# Swapping residues in an antibody against UbiT

The target is the ubiquinone biosynthesis accessory factor UbiT, from Gammaproteobacteria.

Target sequence: MQSPFRLRHRAIESLPNLMKLNLKMMPFFMQKAVGERLLNQFFSDAIQDDELYFLEDKVMAILVKDLDYLLNITVQNGRISLLPLTAKADVTLSANHDDLVYMMTRFEDPDTLFFKRKLKIEGETALGLEAKNWLDSMELDILPNWCKTPLMQYAHELKRIEASLPESTAVLTP

Starting antibody Fv, with heavy and light chains each numbered sequentially: VH: EVQLQQSGAELVKPGASVKLSCTASGFSLTTVSLHWVKQRPEKGLEWIGRIYVFKGDTKYDPKFQDKATITADTSSNTAYLQLSSLTSEDTAVYYCAGLDSGRRIYWGQGTTLTVSS VL: DIQMTQSPASLSASVGETVTITCRASGNRIKKLAWYQQKQGKSPQLLVYNAKKLADGVPSRFSGSGSGTQYSLKINSLQPEDFGSYYCQHYARRQWTFGGGTKLEIK

Modelled complex:
């Protein structure tokens, strides 16, 4: 008989594959509409303070490796805009989704993730440094209240699963 | 060591122009927004304007739009403030200051400008 | 455009007293707010950044607080070296705004 803990553990482990499938089925115009609303909401304080000015006339690609998902972002008229996959990126930030969650919830700081090579920036050196510095200065309290609690709960569950894994499991491939 | 080093004091006549300099050491000016600030004797701090050195893009307080020109030279890691048509109202200490994307603020030591006949 | 209204413009106090200087912003939720001390003939020295964080080397008798549109610098147990001018600042990358300043004098 499986314990409720093991069933919850397996459900959370399946979530990235379900997210990946749903993202692949969504057309770009929906990704743009939803994504721009969420990103501009999440970073509204940073937009108000012009903290993302370094992205004006530049394209940053965000590659979520385990979701096989690429976001091309820029700043237009002081707001975050999503661009189609045909846009040429000036810099690419890549990570797995769980590491991005850890960074946004402050469970991990960006310098640690860069040092462990869990977060990578490739492309224009000056733009990459500005993006890294901005990520390092980011604070949890800029997030809307409605997403803080669910995001914190998800980060806690991911950490519980990570702590229960043996080190050798991390290197096994299918 | 990170610092901003400003040029020396200037004594100039009314109607002339002057160009003040601000040189960064220990970091690249392309990583900051570079701001200029005026302080008249026994007065408060007034923001003049700034430059995004990596783009050359500038913004000025409307009060200084026709007075000040901010430029930079990335090869010498130096920013400049040019003030034109000098009057006694331009007698002040001028500071350069940098703000990086990590929200760190770096101040220069200030340059005293005296406009006198 | 963020405007900063600083009060009082001048303040007299004795050594050992606790004083509070306030800065009112025209915009809401100003997180990039700094406080400076300036001694006569010297450049401004950073005391507080991000509204509440002390700069390196600043004595713990200084503290920043506030939220929304109201921000304060508190100086506990004034020392002789604390007299001088104080300024608040909003420091966005696009532009900066300074408060009018507060001159803190010995009573």
């Amino acid at each position: 008989m499986q314990s409720p803990f093991r069933l919850r553990h397996r459900a959370i482990e399946s979530l990235p594959n379900l997210m990946k499938l749903n993202l692949k089925m969504m057309p770009f115009f929906m990704q743009k509409a939803v994504g721009e609303r969420l990103l501009n909401q999440f970073f509204s304080d940073a937009i108000q303070d012009d903290e993302l000015y370094f992205l004006e006339d530049k394209v940053m690609a965000i590659l979520v490796k385990d979701l096989d998902y690429l976001l091309n972002i820029t700043v237009q008229n002081g707001r975050i805009s999503l661009l189609p996959l045909t846009a040429k990126a000036d810099v690419t930030l890549s990570a797995n989704h769980d590491d991005l969650v850890y960074m946004m919830t402050r469970f991990e700081d960006p310098d640690t993730l860069f040092f462990k090579r869990k977060l990578k920036i490739e492309g224009e050196t000056a733009l990459g440094l500005e993006a890294k510095n901005w990520l390092d200065s980011m604070e949890l309290d800029i997030l809307p209240n409605w997403c803080k609690t669910p995001l914190m709960q998800y980060a806690h569950e991911l950490k519980r699963i990570e702590a229960s894994l043996p080190e050798s499991t991390a290197v096994l491939t299918p | 060591e990170v610092q901003l080093q400003q040029s020396g004091a200037e004594l100039v006549k009314p109607g002339a122009s002057v160009k003040l300099s601000c040189t960064a050491s220990g970091f690249s000016l392309t990583t900051v927004s570079l701001h200029w600030v005026k302080q008249r004797p026994e007065k408060g701090l007034e923001w003049i304007g700034r430059i995004y050195v990596f783009k050359g893009d500038t913004k000025y307080d409307p009060k200084f739009q026709d007075k000040a020109t901010i430029t930079a030279d990335t090869s010498s890691n130096t920013a400049y403030l040019q003030l034109s048509s000098l009057t006694s109202e331009d007698t002040a200490v001028y500071y350069c200051a940098g703000l990086d994307s990590g929200r760190r603020i770096y101040w220069g030591q200030g340059t005293t400008l005296t406009v006198s006949s | 455009d963020i405007q900063m209204t600083q009060s009082p413009a001048s303040l007299s106090a004795s050594v050992g007293e606790t004083v509070t200087i306030t800065c009112r912003a025209s915009g809401n939720r100003i997180k990039k707010l700094a406080w400076y001390q300036q001694k006569q003939g010297k450049s401004p020295q950073l005391l507080v950044y991000n509204a509440k964080k002390l700069a390196d080397g600043v004595p713990s008798r200084f503290s920043g607080s506030g939220s929304g549109t109201q921000y304060s610098l508190k100086i506990n147990s004034l020392q002789p070296e604390d007299f001088g001018s104080y300024y608040c600042q909003h420091y966005a990358r696009r532009q900066w705004t300074f408060g009018g300043g507060t001159k803190l004098e010995i009573k």

All structures and binding outcomes here are predictions from modeled interfaces, not measurements.

## Heavy S33Y

The first candidate, heavy S33Y, is predicted to bind more weakly than the starting design. The serine in CDR-H1 only grazes target Y53. A tyrosine may be too bulky there, but the new complex cannot be modeled reliably enough to tell. The starting design remains the reference, the running best on which each candidate is built and against which it is judged.

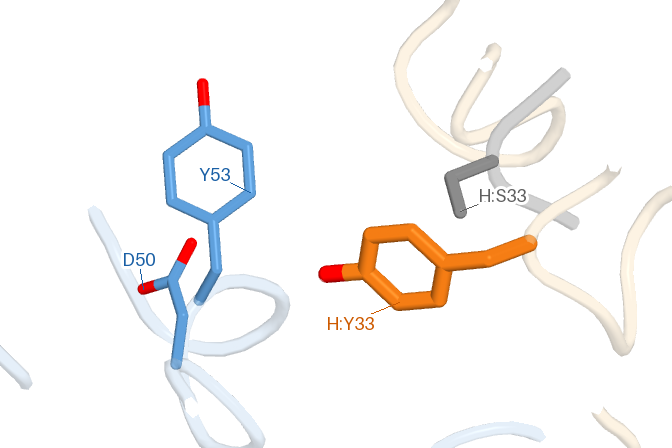
Heavy S33Y near target D50 and Y53, with the old side chain gray, the new one orange and target residues blue. Here and below, any dashes link polar atoms that lie close in one sampled model; some don't hold up in repeat predictions, and the text doesn't count them.

## Heavy Y52I and light R94H

Pairing heavy Y52I with light R94H is predicted to impair binding. In the reference, heavy Y52 in CDR-H2 hydrogen-bonds to target D50 and rests against Y53, while light R94 in CDR-L3 forms salt bridges with target D50 and E56. Isoleucine has no hydroxyl, and histidine is shorter than arginine and mostly neutral. Either loss could matter, though the new binding geometry is uncertain.

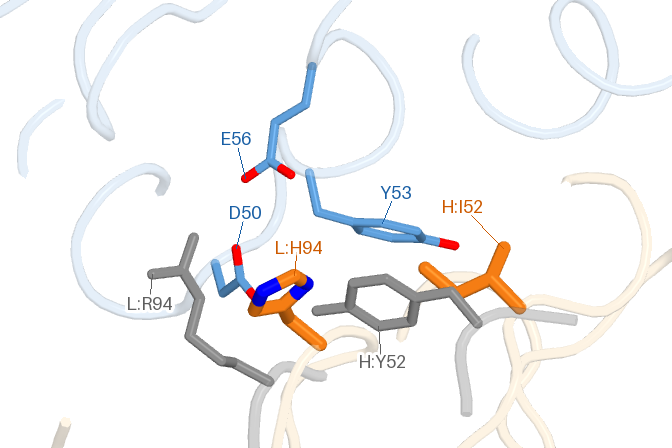
Heavy Y52I and light R94H beside target D50, Y53 and E56.

## Heavy Y52W and heavy F54A

With heavy Y52W and F54A, computed binding goes down. Both original CDR-H2 rings lie against target Y53. Tryptophan enlarges one and gives up its hydroxyl, while alanine removes the other. No dependable placement emerges, so the contacts cannot explain the drop.

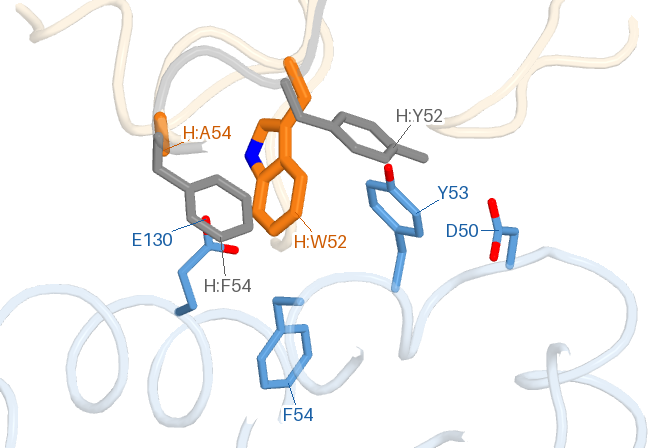
Heavy Y52W and F54A with target D50, Y53, F54 and E130.

## Heavy T31V and heavy F54L

The candidate carrying heavy T31V and F54L is predicted to bind more tightly. In CDR-H1, the threonine brushes target L129, and the similarly sized but nonpolar valine brushes E130. Leucine gives up the phenylalanine's contact with target Y53 and finds no lasting partner. These contacts do not account for the gain, but they suggest the ring is dispensable. Both swaps enter the reference.

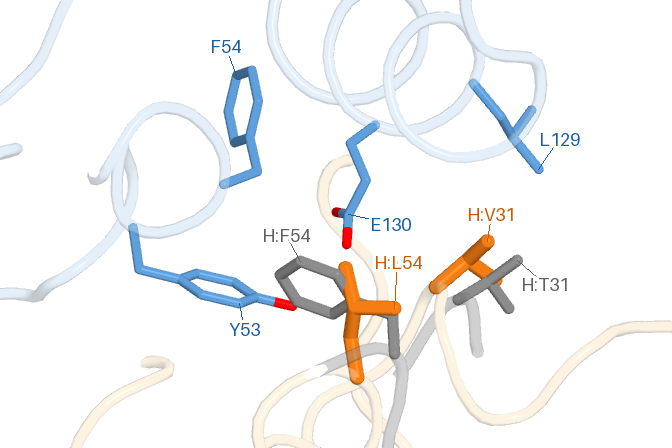
Heavy T31V and F54L near target Y53, F54, L129 and E130.

## Heavy S101L and light R93F

Together, heavy S101L and light R93F are expected to hurt. The CDR-H3 serine hydrogen-bonds to target E130 and, through its backbone, to S137; leucine merely leans on N133. In CDR-L3, phenylalanine stays against target Y53 but loses the arginine's hydrogen bond to it and the salt bridge to E130. The antibody also shifts, and heavy Y52 trades target D50 for E130, so the cause is hard to isolate.

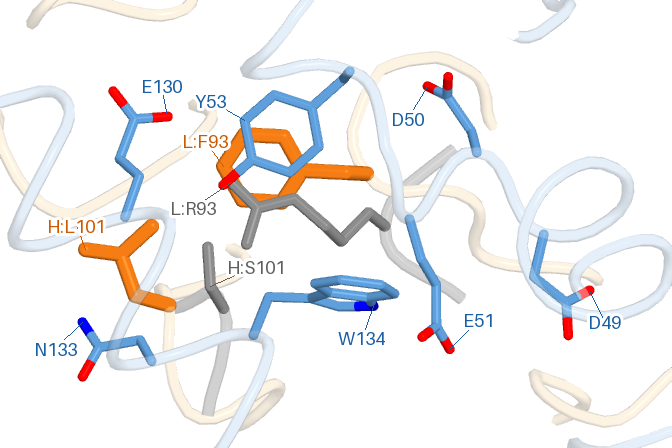
Heavy S101L and light R93F among target D50, Y53, E130, N133 and W134.

## Heavy L54K and heavy D100N

Heavy L54K with heavy D100N is predicted to improve binding. Where leucine had no regular partner, lysine hydrogen-bonds to the backbone of target F54. Position 100 in CDR-H3 stays at the fringe, near target N133 and now E130, but sheds its negative charge. Both swaps make the antibody more positive, which plausibly suits this acidic surface. The pair is carried forward.

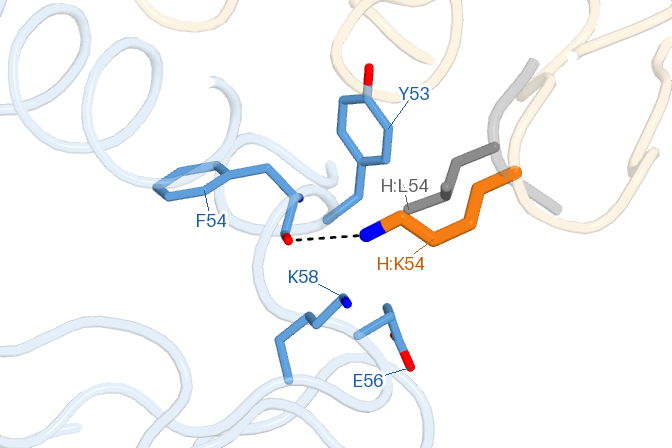
Heavy L54K near target Y53, F54, E56 and K58, with the old binder laid onto the new pose.

## Heavy Y52N and light K32R

Computed binding falls sharply with heavy Y52N and light K32R. Asparagine keeps the hydrogen bond to target D50 but loses the ring's close fit against it. In CDR-L1, the lysine pairs with target D49 and E51, whereas arginine holds only E51. Heavy K55 also loses its salt bridge to target D57. Preserving a hydrogen bond and a charge is apparently not enough, and the reference stands.

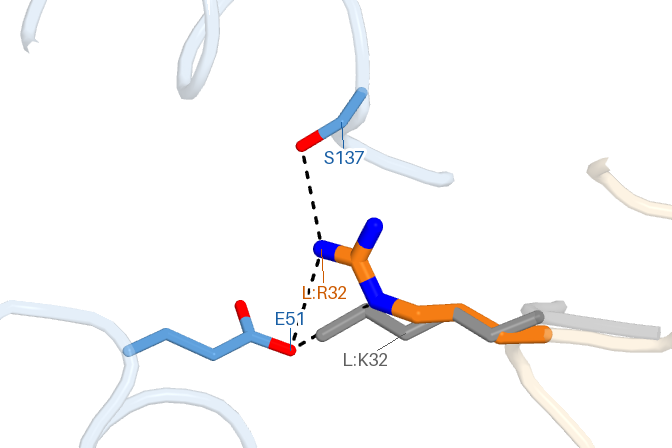
Light K32R beside target E51 and S137, with the old binder overlaid on the new pose.

## Heavy Y52D and light R94Y

Combining heavy Y52D with light R94Y is computed to be strongly unfavorable. Both original residues engage target D50, and the arginine also hydrogen-bonds to Q48 and D49. The swaps add a negative charge and remove a positive one near this acidic patch. Poorer charge matching is a reasonable guess, but the candidate has no trustworthy modeled arrangement.

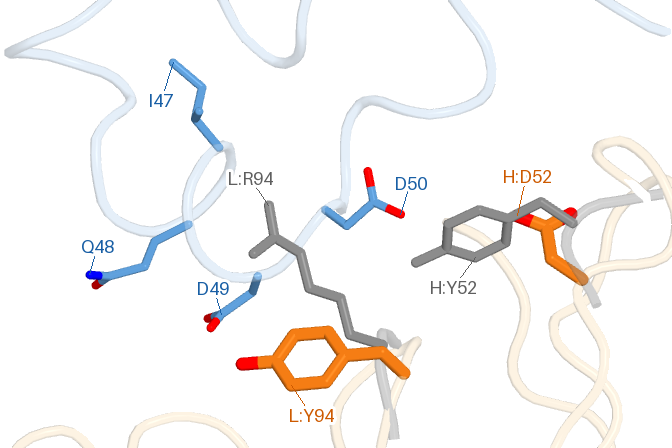
Heavy Y52D and light R94Y with target I47, Q48, D49 and D50.

## Heavy Y52D and light R94Q

Heavy Y52D, this time with light R94Q, is predicted to bind more weakly. The aspartate sits close to target D50, like charge against like, and glutamine only skims D49 and D50. Heavy K55 and light R93 pick up salt bridges to D50, apparently without making up the loss. The milder drop suggests that, alongside heavy D52, glutamine is tolerated better than tyrosine.

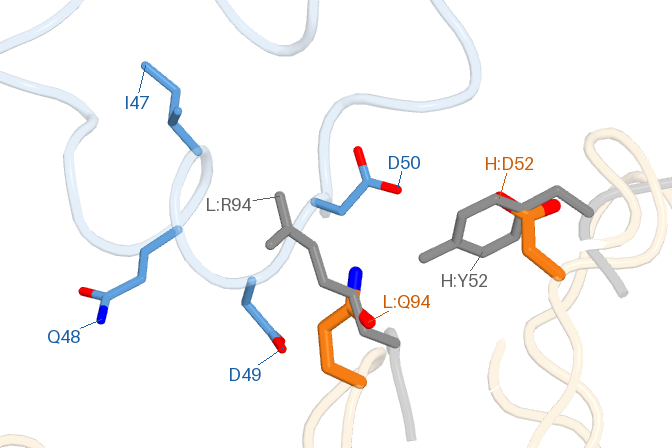
Heavy Y52D and light R94Q near target I47, Q48, D49 and D50.

## Heavy S101A and light R94G

A large loss of binding is predicted for heavy S101A with light R94G. Alanine still touches target F54 and W134, but the serine's hydrogen bonds to E130 disappear. Glycine keeps only a backbone link to target Q48, giving up the salt bridge to D50. Each swap strips away a polar anchor, and either could drive the result.

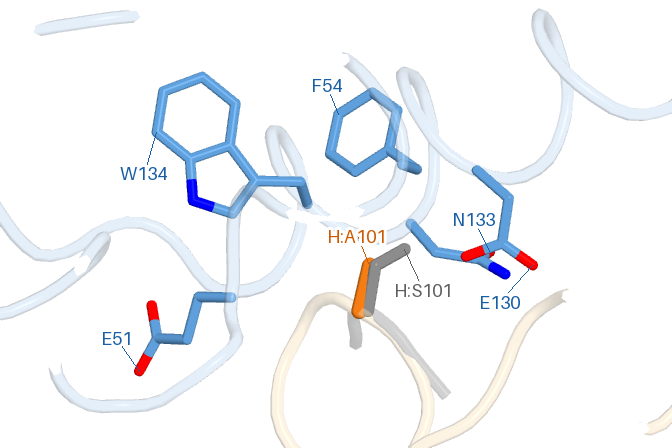
Heavy S101A with target E51, F54, E130, N133 and W134.

## Heavy S101E

On its own, heavy S101E is expected to hurt. Serine nestles among target F54, E130 and W134, hydrogen-bonding to E130. Glutamate instead puts a negative charge near target E51 and E130 and lies against N133, and the antibody shifts. Both its length and its charge probably fit this spot poorly.

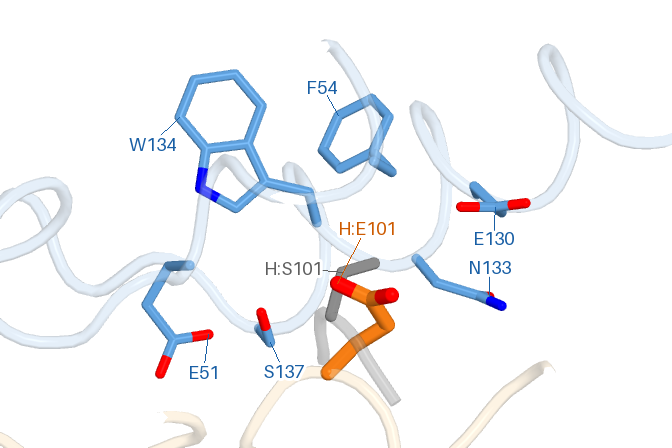
Heavy S101E among target E51, F54, E130, N133, W134 and S137.

## Heavy R103F

Computed binding goes up with heavy R103F. The CDR-H3 arginine forms a salt bridge with target E51, and phenylalanine lays its ring against that same residue. Nearby, heavy K54 settles against target Y53 and light K31 against D49. An exposed salt bridge competes with water, so covering the surface may be worth more here, especially as light K31 also pairs with E51. This candidate becomes the reference.

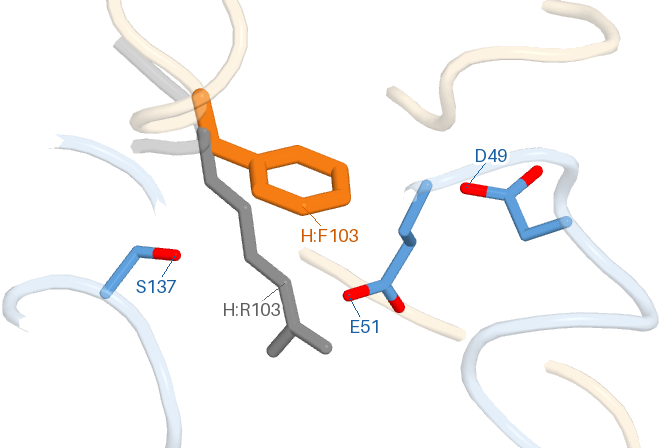
Heavy R103F beside target D49, E51 and S137.

## Heavy S101L and light R94N

The heavy S101L and light R94N candidate is predicted to bind much more weakly. Leucine touches target E130 but makes none of the serine's hydrogen bonds. Asparagine stays against target D49 and D50 without the salt bridge to D50. Simply occupying these sites seems a poor substitute for the polar interactions.

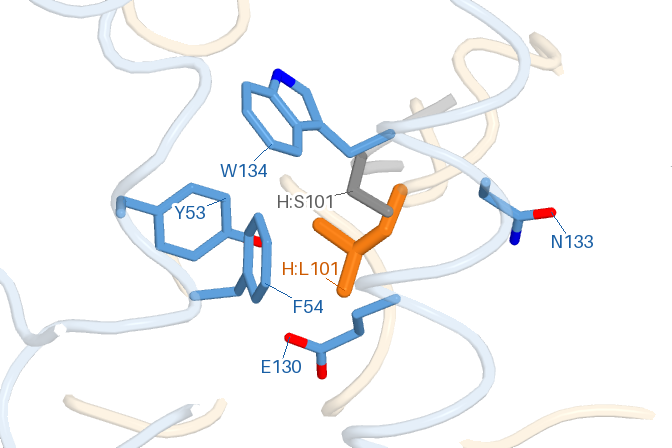
Heavy S101L near target Y53, F54, E130, N133 and W134.

## Light K31R and light R93T

Light K31R plus light R93T is computed to be favorable. In CDR-L1, arginine keeps the lysine's salt bridge to target E51, adds another to D49, and reaches D45 and I142. Its broad charged tip may suit this cluster of acids. The smaller threonine stays against target D50, which gains a salt bridge from heavy R50, although heavy S101 loses some bonding to E130. Neither swap can be credited alone, and both join the reference.

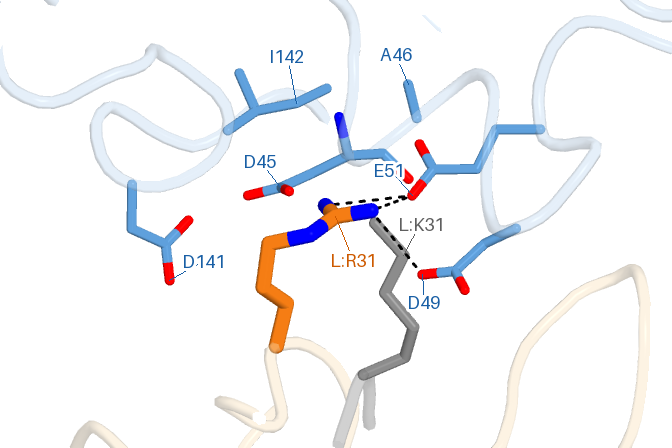
Light K31R with target D45, D49, E51, D141 and I142.

## Heavy S101V and heavy F103R

Heavy S101V, with the reversal heavy F103R, is predicted to impair binding severely. Valine touches target F54 and W134 but loses the hydrogen bond to the E130 backbone. The restored arginine meets target S137 without recovering its old salt bridge to E51. Heavy R50 and light R94 also lose their salt bridges to target D50, so the disruption appears to spread beyond CDR-H3.

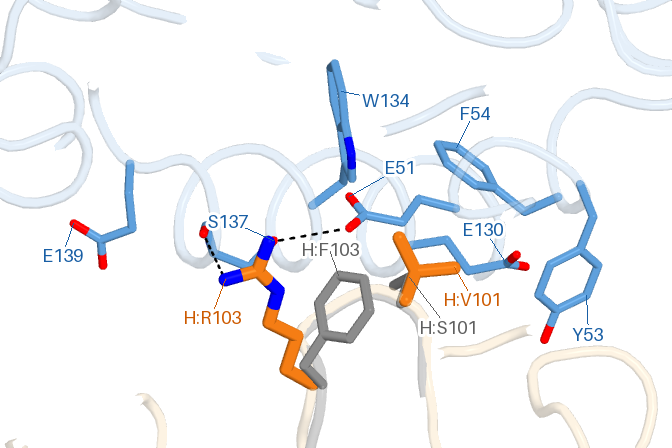
Heavy S101V and F103R among target E51, F54, E130, W134 and S137.

## Heavy K54R

Heavy K54R leaves predicted binding essentially unchanged. Lysine rests on target Y53, while arginine hydrogen-bonds to the backbone of target F54 and E56 but comes close to the positive K58. The new bonds and the repulsion may roughly cancel. The reference keeps its lysine.

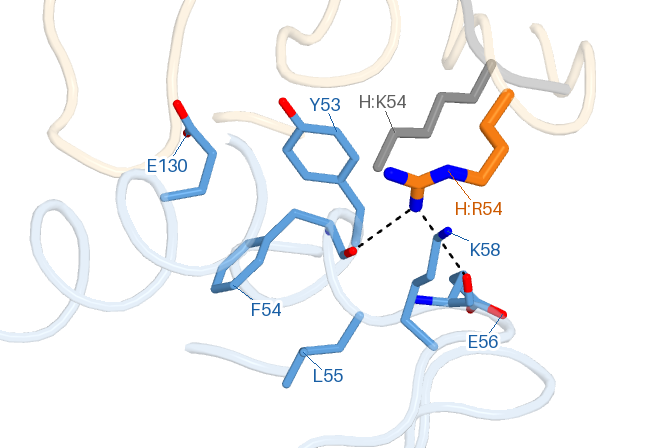
Heavy K54R near target Y53, F54, E56 and K58.

## Heavy G102S and light N50Y

With heavy G102S and light N50Y, computed binding goes down steeply. The CDR-H3 glycine and its replacement both make only glancing contact around target N133 and S137. In CDR-L2, tyrosine loses the asparagine's hydrogen bond to target E139 and just brushes S137. That loss may contribute, as may reduced backbone freedom without glycine, but the contacts hardly explain so large a drop.

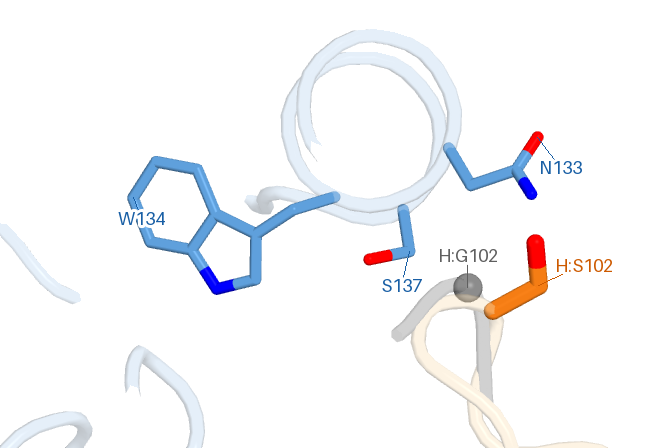
Heavy G102S beside target N133, W134 and S137.

## The resulting design

The best design is the reference reached with light K31R and R93T, which also carries heavy T31V, F54K, D100N and R103F. It is predicted to bind far more tightly than the start, and its interface is modeled with confidence.

Final sequence: VH: EVQLQQSGAELVKPGASVKLSCTASGFSLTVVSLHWVKQRPEKGLEWIGRIYVKKGDTKYDPKFQDKATITADTSSNTAYLQLSSLTSEDTAVYYCAGLNSGFRIYWGQGTTLTVSS VL: DIQMTQSPASLSASVGETVTITCRASGNRIRKLAWYQQKQGKSPQLLVYNAKKLADGVPSRFSGSGSGTQYSLKINSLQPEDFGSYYCQHYATRQWTFGGGTKLEIK

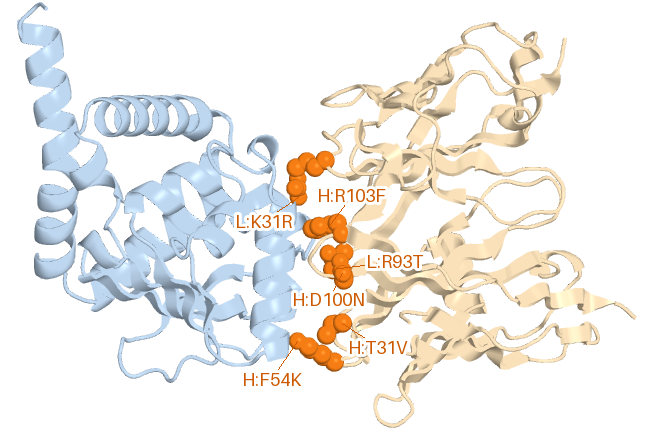
The final complex, with the target pale blue, the binder pale orange and side chains that differ from the start as orange spheres.

## What UbiT wants from a binder

The predictions favor well-placed positive charges around the target's acidic stretch: light R31 at D49 and E51, light R94 and heavy R50 at D50, and heavy K55 at E56 and D57. Heavy 54 accepts lysine or arginine about equally.

They also favor rings at selected sites. Heavy Y52 hydrogen-bonds to target D50 while covering Y53, and heavy F103 outperforms arginine against target E51. Positive charge is not required everywhere, as threonine at light 93 also suggests.

Small polar side chains appear to suit the remaining anchors, with heavy S101 at target E130 and light N50 at target E139.

Avoid acidic residues at heavy 52 and 101, where they face the target's own acids, and tyrosine at heavy 33. Every candidate that replaces heavy Y52, heavy S101 or light R94 is predicted to bind more weakly. Most of that evidence comes from paired swaps, but the predictions favor keeping all three.